# Minibinder mutations at the surface of a dehydratase

The site on this target, a 3-hydroxyacyl-[acyl-carrier-protein] dehydratase from unclassified Armatimonadota, posed a problem of mixed chemistry. Aromatic and aliphatic side chains from its helices, strands and loops lay among a histidine, a serine and acidic residues. A binder had to cover the greasy surface without stranding polar groups, which are costly to take out of water unless they find new partners.

Target sequence: MTQVQEALAESGPRGELNIEQIKRILPHRIPFLLIDRIIEHEFGKRTVGLKNVTANEACLNGQVLDEPTMPHSLILESIAQTGGVLLLSLPENEGKVAFLAGMDNVKLGRPVKPGDQLVCEAIALKRKGNIGRMEGRASVNGEPVVEAAFLFALSDT

The starting design was a 90-residue minibinder that met the site mainly through its second and third helices.

Starting sequence: SRLSEEAIRIMREVAPHLGPPTRGDAEVLLDEAERAENPEEALEIMEFALEYLELIISIESKDGLLPHPETLKEKLKEAREIFEEMEREQ

Co-folded model of the target and the binder:
């Protein structure tokens, strides 16, 4: 049983994963790992992750301190990493890496600030060979703050 | 090949100005464009890399995260012009 399959076997009843289980699936590490936990994981179909935005985030460094915000580019990355969990949890993708190969229909909403919790949702659409397509969104208190469609390519390293 | 090397070089000058996760994404795309053996595939990956950099620079500029966004935008404009020249020669 692979490290990924061990993490999935230890998941909660809704497919919940903690940060250590996520690290077995994703190659990203702190401070580049931008999801705190998975709260829902429907194998091959849908994954929901959470990112708590704190006052001590590395991404706030160098901003005007009066009203720091989480960059929309990093919110896109949080969604993409949620999609990465969805893709890299599949047994057929064992030993592969996923990279972003396309992004469209990007919609940006209101600023996200310290104290906000991002709920990131990735929904698998179509897969053809080593190319996977997903819809993604992030929301705070149910209000969408970023939406995008993603195209991921898989590579054997 | 000479034009593609120049476009990639310019994009590699822009990528380090992004935050680490988006910088990593950009650098992976550029690596894949250089690795591609099929010229049509290489152009597709290069075009997405350019689109990605244009998008992220625009977002981060609007978010106030880039001290000198105009220099980076000008470099991407130069890379775009080279890419368009490559398409005309193909």
């Amino acid at each position: 049983m692979t490290q990924v399959q061990e993490a999935l076997a230890e998941s909660g009843p809704r497919g919940e994963l903690n940060i250590e289980q996520i690290k077995r699936i994703l190659p990203h590490r702190i401070p580049f790992l931008l999801i705190d936990r998975i709260i829902e994981h429907e194998f091959g179909k849908r994954t929901v992750g959470l990112k708590n935005v704190t006052a001590n985030e590395a991404c706030l460094n160098g901003q005007v301190l009066d009203e720091p915000t989480m960059p929309h580019s990093l919110i896109l990355e949080s969604i993409a990493q949620t999609g990465g969990v969805l893709l890299l949890s599949l047994p057929e993708n064992e030993g592969k890496v996923a990279f972003l190969a396309g992004m469209d229909n990007v919609k940006l909403g209101r600023p996200v600030k310290p104290g906000d919790q991002l709920v990131c949702e990735a929904i698998a659409l179509k897969r053809k060979g080593n190319i996977g397509r997903m819809e993604g969104r992030a929301s705070v208190n149910g209000e969408p703050v970023v939406e995008a469609a993603f195209l991921f390519a898989l590579s054997d390293t | 090949s000479r034009l593609s090397e120049e476009a990639i070089r310019i994009m590699r000058e822009v990528a380090p100005h992004l935050g680490p996760p988006t910088r990593g994404d950009a650098e992976v795309l550029l690596d894949e464009a250089e690795r591609a053996e099929n010229p049509e595939e290489a152009l597709e990956i290069m075009e997405f890399a350019l689109e990605y950099l244009e998008l992220i620079i625009s977002i981060e500029s609007k978010d106030g995260l880039l001290p000198h966004p105009e220099t980076l935008k000008e470099k991407l404009k130069e890379a775009r012009e080279i890419f368009e020249e490559m398409e005309r020669e193909q």

All structures and binding changes described here were predicted by a computational model, and none was observed experimentally. Each round mutated the best design so far, called the reference, and was compared with it.

## 1. Asp63Leu

Per the model, Asp63Leu probably lowered affinity for the target by a wide margin. In the binder's third helix, Asp63 had hydrogen-bonded to both the backbone and the side chain of the target's His72. Leucine is similar in size but can make neither bond, a likely reason why the variant could not be placed reliably on the target. The starting design remained the reference.

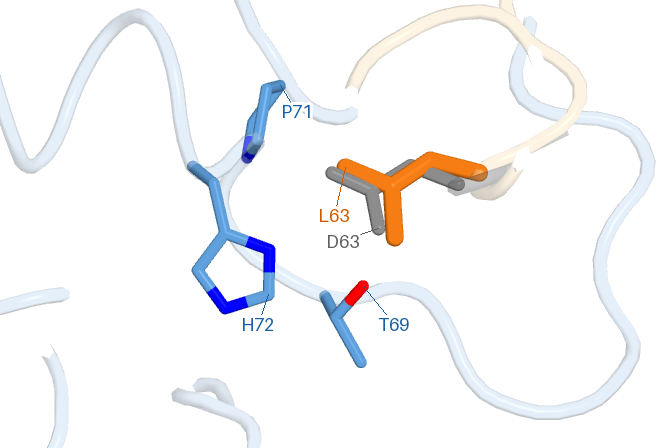
Asp63Leu near the target's Thr69, Pro71 and His72, with the old side chain gray, the new one orange and target residues blue. Only one of the repeated predictions is pictured each time, with dashes for its possible hydrogen bonds; the text follows the consensus of the predictions, so the two can differ.

## 2. Asp63Asn

The computed binding call for Asp63Asn was a large loss. Asparagine keeps aspartate's shape and can still hydrogen-bond, yet the complex again had no dependable geometry. Polarity alone was apparently insufficient: the target's His72 may have needed the negative charge, or a pair of accepting oxygens. Asp63 stayed.

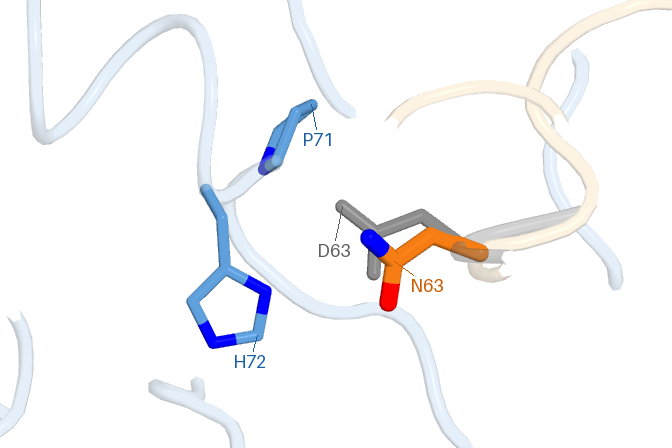
Asp63Asn, overlaid on the earlier design's pose, beside the target's Pro71 and His72.

## 3. Pro20Ile and Glu32Tyr

Carrying Pro20Ile and Glu32Tyr, the binder was impaired in predicted binding relative to the reference. Both positions lay in the second helix. Ile20 touched the target's Phe32 as proline had, and Tyr32 took over glutamate's contact with the target's Phe99, while the binder's Val28 lost touch with that ring. Tyrosine may have displaced a neighbour without adding much itself, but the mutations were not separated, and both were dropped.

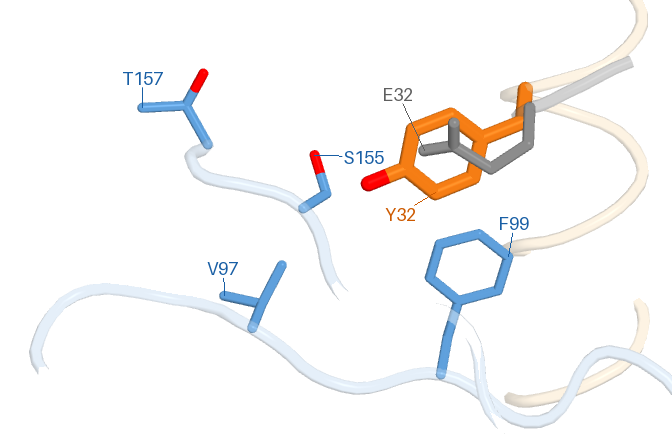
Glu32Tyr with the target's Val97, Phe99, Ser155 and Thr157.

## 4. Pro21Phe and Ile59Tyr

Relative to the reference, Pro21Phe and Ile59Tyr made a far poorer binder in the model. Pro21, in the second helix, had nestled among the target's Phe32, Leu34, Leu74 and Glu77. Ile59, in the third, had rested against the target's His72, Ser73 and Leu108. With aromatic rings at both positions, no trustworthy binding arrangement emerged. Crowding of these already enclosed spots was a plausible cause, though either mutation could have been responsible. Neither was kept.

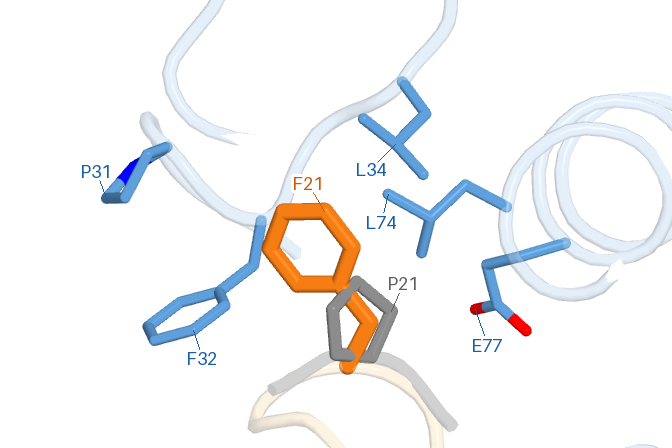
Pro21Phe among the target's Pro31, Phe32, Leu34, Leu74 and Glu77.

## 5. Pro20Asp and Leu55Ile

With Pro20Asp and Leu55Ile installed, the design was expected to be an inferior binder. Asp20 still met the target's Phe32, and Ile55, in the third helix, still met its Met103. Around them, the binder's Ile56 reached Met103, but its Pro21, Thr22 and Phe48 lost contact with the target's Leu74, Ser73 and Leu100, respectively. A carboxylate is a poor partner for an aromatic face, and isoleucine's branching close to the backbone may have shifted the fit. The reference stood.

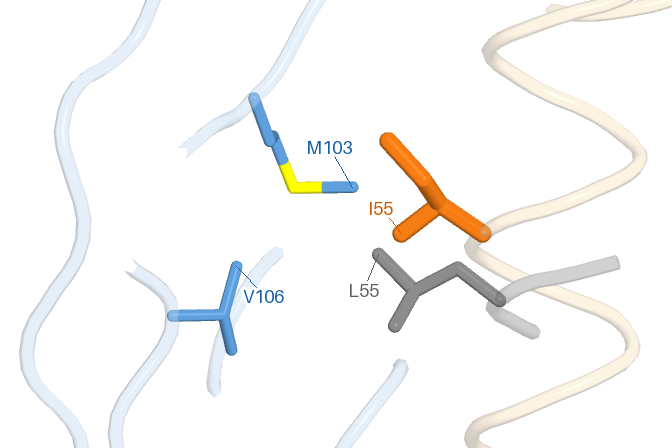
Leu55Ile beside the target's Met103 and Val106.

## 6. Pro21Thr and Leu55Lys

According to the model, Pro21Thr with Leu55Lys probably boosted affinity for the target. Lys55 preserved leucine's contact with the target's Met103 and added a hydrogen bond to that residue's backbone and a salt bridge to the target's Asp104. Lysine suits such a boundary because its hydrocarbon stem can cover nonpolar surface while its charged tip reaches polar partners.

Thr21 kept the target's Leu74 and Glu77 but gave up Phe32 and Leu34. Elsewhere, the binder's Ile56 gained a contact, while its Thr22 and Phe48 lost some. The new polar interactions offered the most natural explanation, although lysine was never tested alone. The double mutant became the reference.

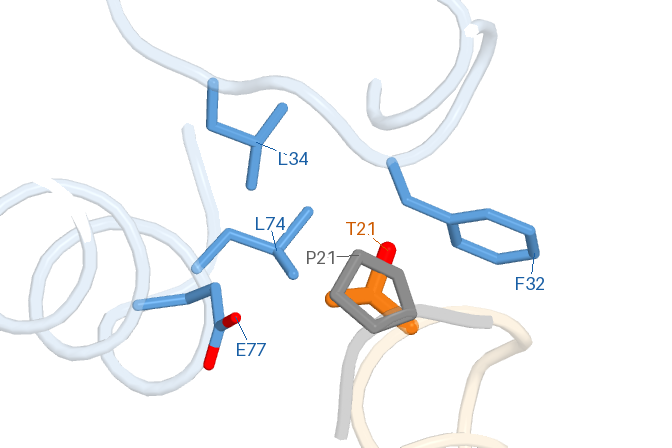
Pro21Thr with the target's Phe32, Leu34, Leu74 and Glu77.

## 7. Gly19Leu

For Gly19Leu, the model's binding call was a gain. Gly19, in the loop just before the binder's second helix, had made no lasting contact with the target. Leucine reached the target's Pro71 and Leu74, and probably helped by burying nonpolar surface that glycine had left uncovered. As a lone mutation it could take the credit, and it joined the reference.

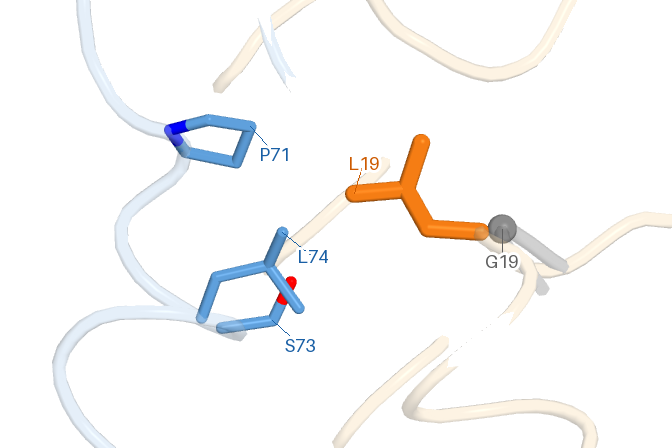
Gly19Leu next to the target's Pro71, Ser73 and Leu74.

## 8. Asp63Leu in the updated reference

Carrying Asp63Leu, the binder was severely impaired in computed binding against the updated reference. Asp63 had been lying against the target's His72 and hydrogen-bonding to its backbone and side chain. Without it, the model again could not settle on a binding mode. The gains at other positions evidently could not replace this anchor, so aspartate was retained.

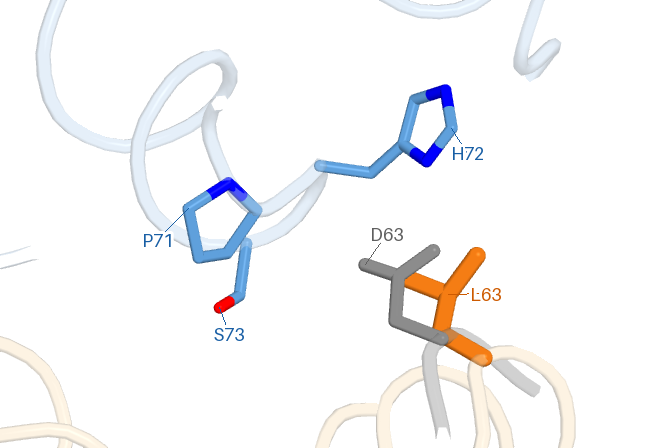
Asp63Leu, superimposed on the earlier design's pose, with the target's Pro71, His72 and Ser73.

## 9. Phe48Pro and Tyr52Phe

Compared with the reference, Phe48Pro and Tyr52Phe yielded a much poorer predicted binder. Both sat in the third helix, facing a target strand. Phe48 had leaned on the target's Ala101, which proline only grazed. Phe52 kept tyrosine's contact with the target's Met103 and also met Leu100, while the binder's Thr21 lost the target's Leu74 and its Thr22 regained Ser73. Proline was the likelier culprit, since it removed a large ring and cannot donate the backbone hydrogen bond that a helix needs. The pair was discarded, leaving the effect of Tyr52Phe alone unknown.

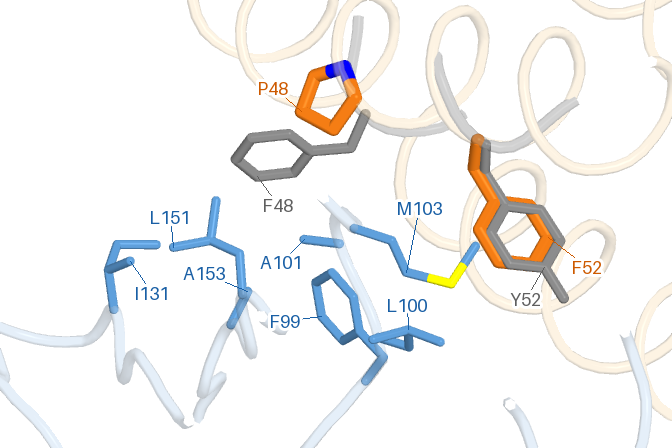
Phe48Pro and Tyr52Phe facing the target's Phe99, Leu100, Ala101, Met103 and Ala153.

## 10. Phe48Ile

With Phe48Ile installed, the design was modelled as an inferior binder. Isoleucine touched the target's Ala101 just as phenylalanine had, so the contacts did not explain the decline. A broad, flat ring may simply have covered the strand better than a smaller branched chain could. The mutation was not adopted.

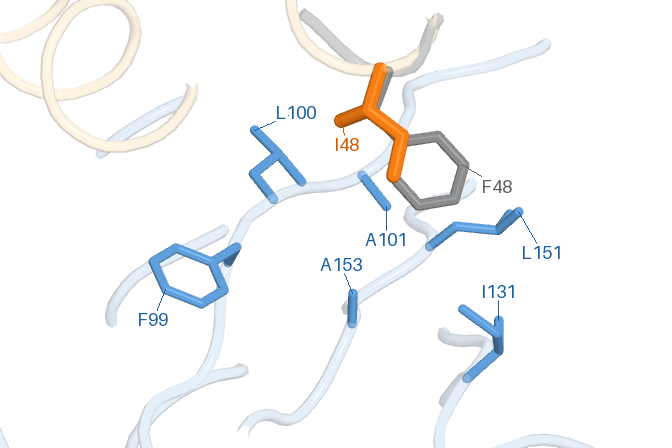
Phe48Ile near the target's Phe99, Ala101, Ile131, Leu151 and Ala153.

## 11. Phe48Trp

Per the model, Phe48Trp probably raised affinity for the target. Tryptophan kept the contact with the target's Ala101 and extended to its Phe99, Ile131 and Ala153. The small alanine side chains presumably left room for the larger ring system. That reading fitted the earlier proline and isoleucine variants, both of which had offered less surface and fared worse than phenylalanine. Trp48 was carried forward.

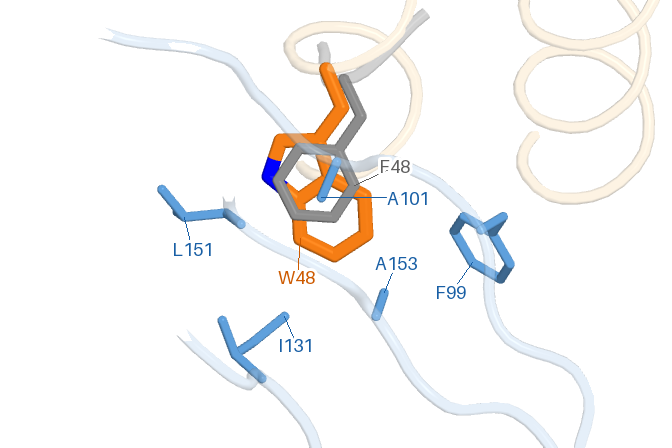
Phe48Trp with the target's Phe99, Ala101, Ile131, Leu151 and Ala153.

## 12. Tyr52Met and Ile59Thr

The predicted binding call for Tyr52Met with Ile59Thr was a heavy loss. Along the third helix, Tyr52 had covered the target's Leu100 and Met103, and Ile59 its His72, Ser73 and Leu108. The variant traded a rigid ring for a flexible chain and a hydrophobic side chain for a smaller, polar one, and its position on the target became uncertain. Both variants that replaced Ile59 had now fared badly, but each carried a second mutation, so isoleucine's importance remained an inference. The reference was unchanged.

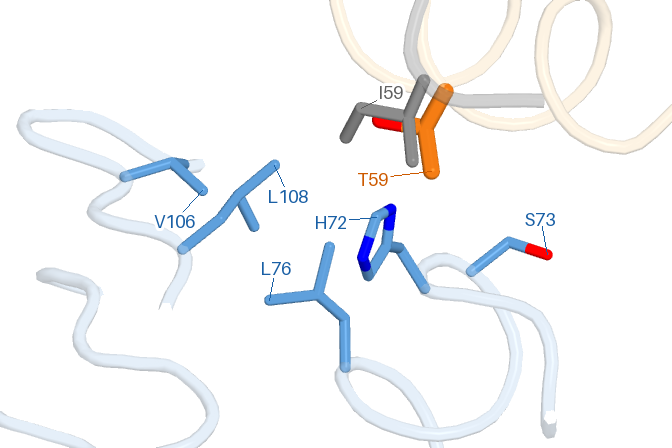
Ile59Thr among the target's His72, Ser73, Leu76, Val106 and Leu108.

## 13. Thr21Val and Ile45Phe

Carrying Thr21Val and Ile45Phe, the binder was improved in predicted binding over the reference. Valine, with a methyl in place of threonine's hydroxyl, kept the target's Leu74 and Glu77 and recovered the Phe32 and Leu34 contacts that proline had once made. In the third helix, Ile45 had not steadily engaged the target, whereas Phe45 reached its Phe99. The binder's Pro20 slipped away from the target's Phe32, and Trp48 from Ile131. Both mutations put nonpolar surface against nonpolar surface, so either or both could have helped. They entered the reference together.

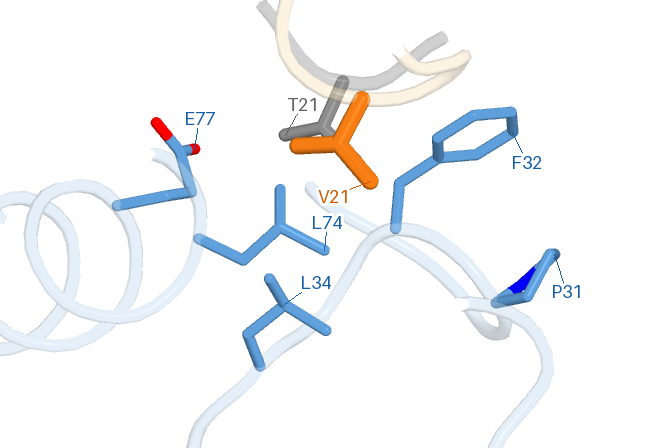
Thr21Val among the target's Pro31, Phe32, Leu34, Leu74 and Glu77.

## 14. Val28Phe and Glu32Gly

Relative to the reference, Val28Phe and Glu32Gly gave a roughly equivalent binder in the model. In the second helix, Phe28 kept valine's contact with the target's Phe99 and added Val97, while Gly32 gave up glutamate's contact with Phe99. The changes might have offset each other, or both might have mattered little. Neither was carried forward.

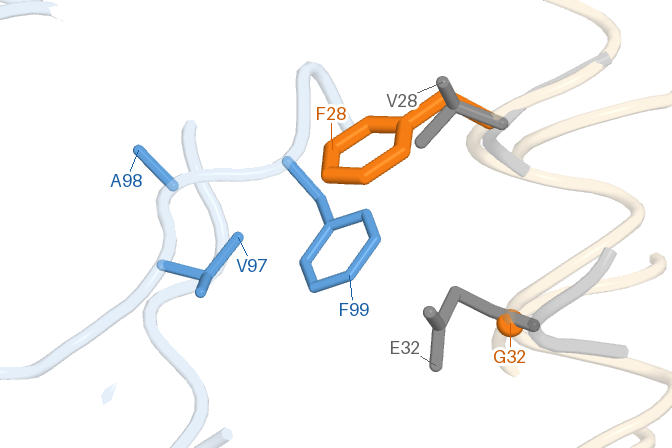
Val28Phe and Glu32Gly beside the target's Val97, Ala98 and Phe99.

## 15. Pro20Leu

With Pro20Leu installed, the design was expected to bind about as well as the reference. Pro20, at the start of the second helix, had only brushed the target's Phe32, and leucine made fuller contact. The added contact brought no evident benefit, in keeping with the earlier isoleucine and aspartate variants, which had also touched this ring without improving the design. Proline stayed.

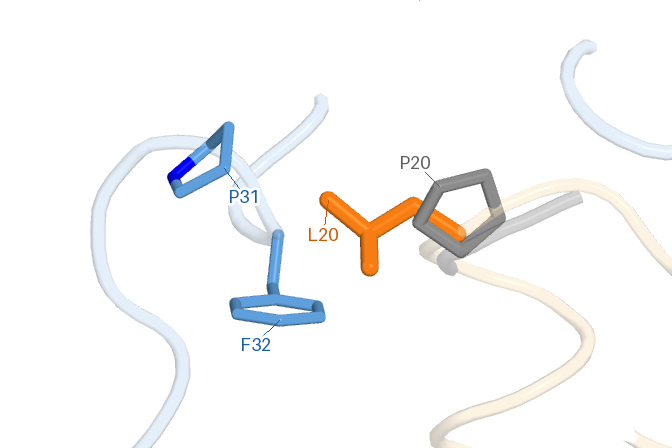
Pro20Leu next to the target's Pro31 and Phe32.

## 16. Asp25Glu and Glu60Lys

By the model's estimate, Asp25Glu with Glu60Lys probably lowered affinity sharply. Asp25, in the second helix, had sat close to the target's like-charged Glu77, and lengthening it kept that charge while possibly bringing it nearer. Glu60, in the third helix, had touched and hydrogen-bonded to the target's Ser73, and lysine replaced its accepting carboxylate with a positive donor. Either change could explain why no credible complex was obtained. Both were rejected.

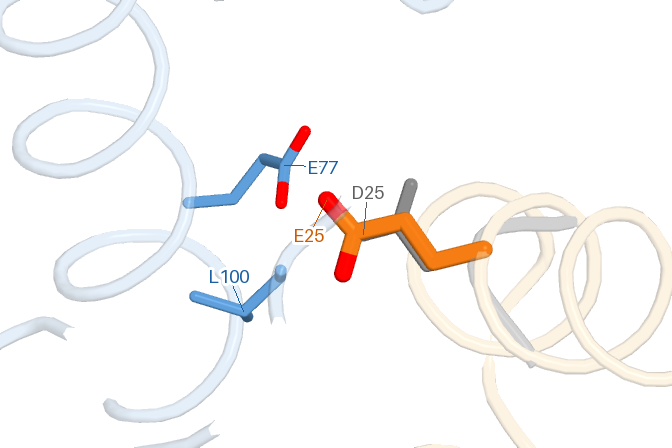
Asp25Glu, laid onto the earlier design's pose, with the target's Glu77 and Leu100.

## 17. Glu32Gly

The computed binding call for Glu32Gly alone was essentially no change. The binder's residue 32 lost its contact with the target's Phe99, while Trp48, which had drifted from that ring, touched it again. Glutamate therefore seemed dispensable, perhaps because other side chains already covered Phe99. This also suggested that Val28Phe had added little in round 14. The reference was kept.

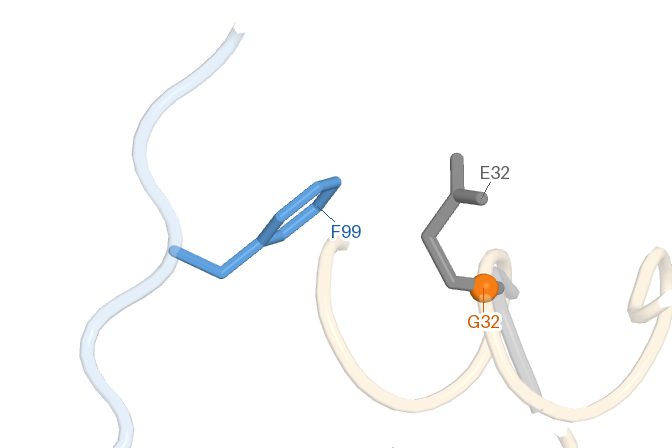
Glu32Gly beside the target's Phe99.

## What the predictions favored at this site

The best design was the one from round 13, which differed from the start by Gly19Leu, Pro21Val, Ile45Phe, Phe48Trp and Leu55Lys. It was predicted to bind far better than the starting design, and its interface was modelled with confidence.

Final sequence: SRLSEEAIRIMREVAPHLLPVTRGDAEVLLDEAERAENPEEALEFMEWALEYLEKIISIESKDGLLPHPETLKEKLKEAREIFEEMEREQ

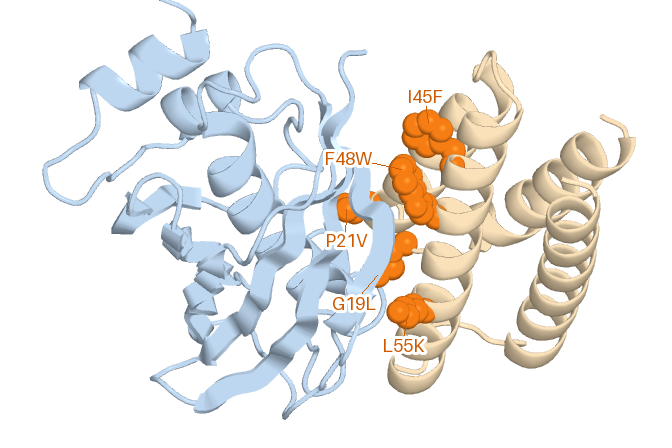
The final complex, with the target pale blue, the binder pale orange and the side chains that differ from the start shown as orange spheres.

The predictions most clearly favored keeping aspartate at binder position 63, bonded to the target's His72, where neither leucine nor asparagine could stand in. On the weaker evidence of paired mutations, they also favored keeping the binder's Ile59 against the target's His72, Ser73 and Leu108, Glu60 bonded to Ser73, and Tyr52 over Leu100 and Met103.

The modelled gains came with side chains matched to the surface opposite them. Leucine at binder position 19 covered the target's Pro71 and Leu74, and tryptophan at 48 spread over its Ala101 and Ala153, each helping as a single mutation. Successful pairs supported a compact nonpolar residue at 21 for the patch around the target's Leu34 and Leu74, phenylalanine at 45 for its Phe99, and lysine at 55 to span its Met103 and Asp104.

The predictions argued against a smaller side chain at binder position 48 and, less conclusively, against proline in the third helix, aromatic bulk at 21 or 59, threonine at 59 and charge reversal at 60. Mutations at 20, 28 and 32 brought no predicted gain. The binder's Asp25 remained close to the target's Glu77, and whether removing its charge would help was never tested.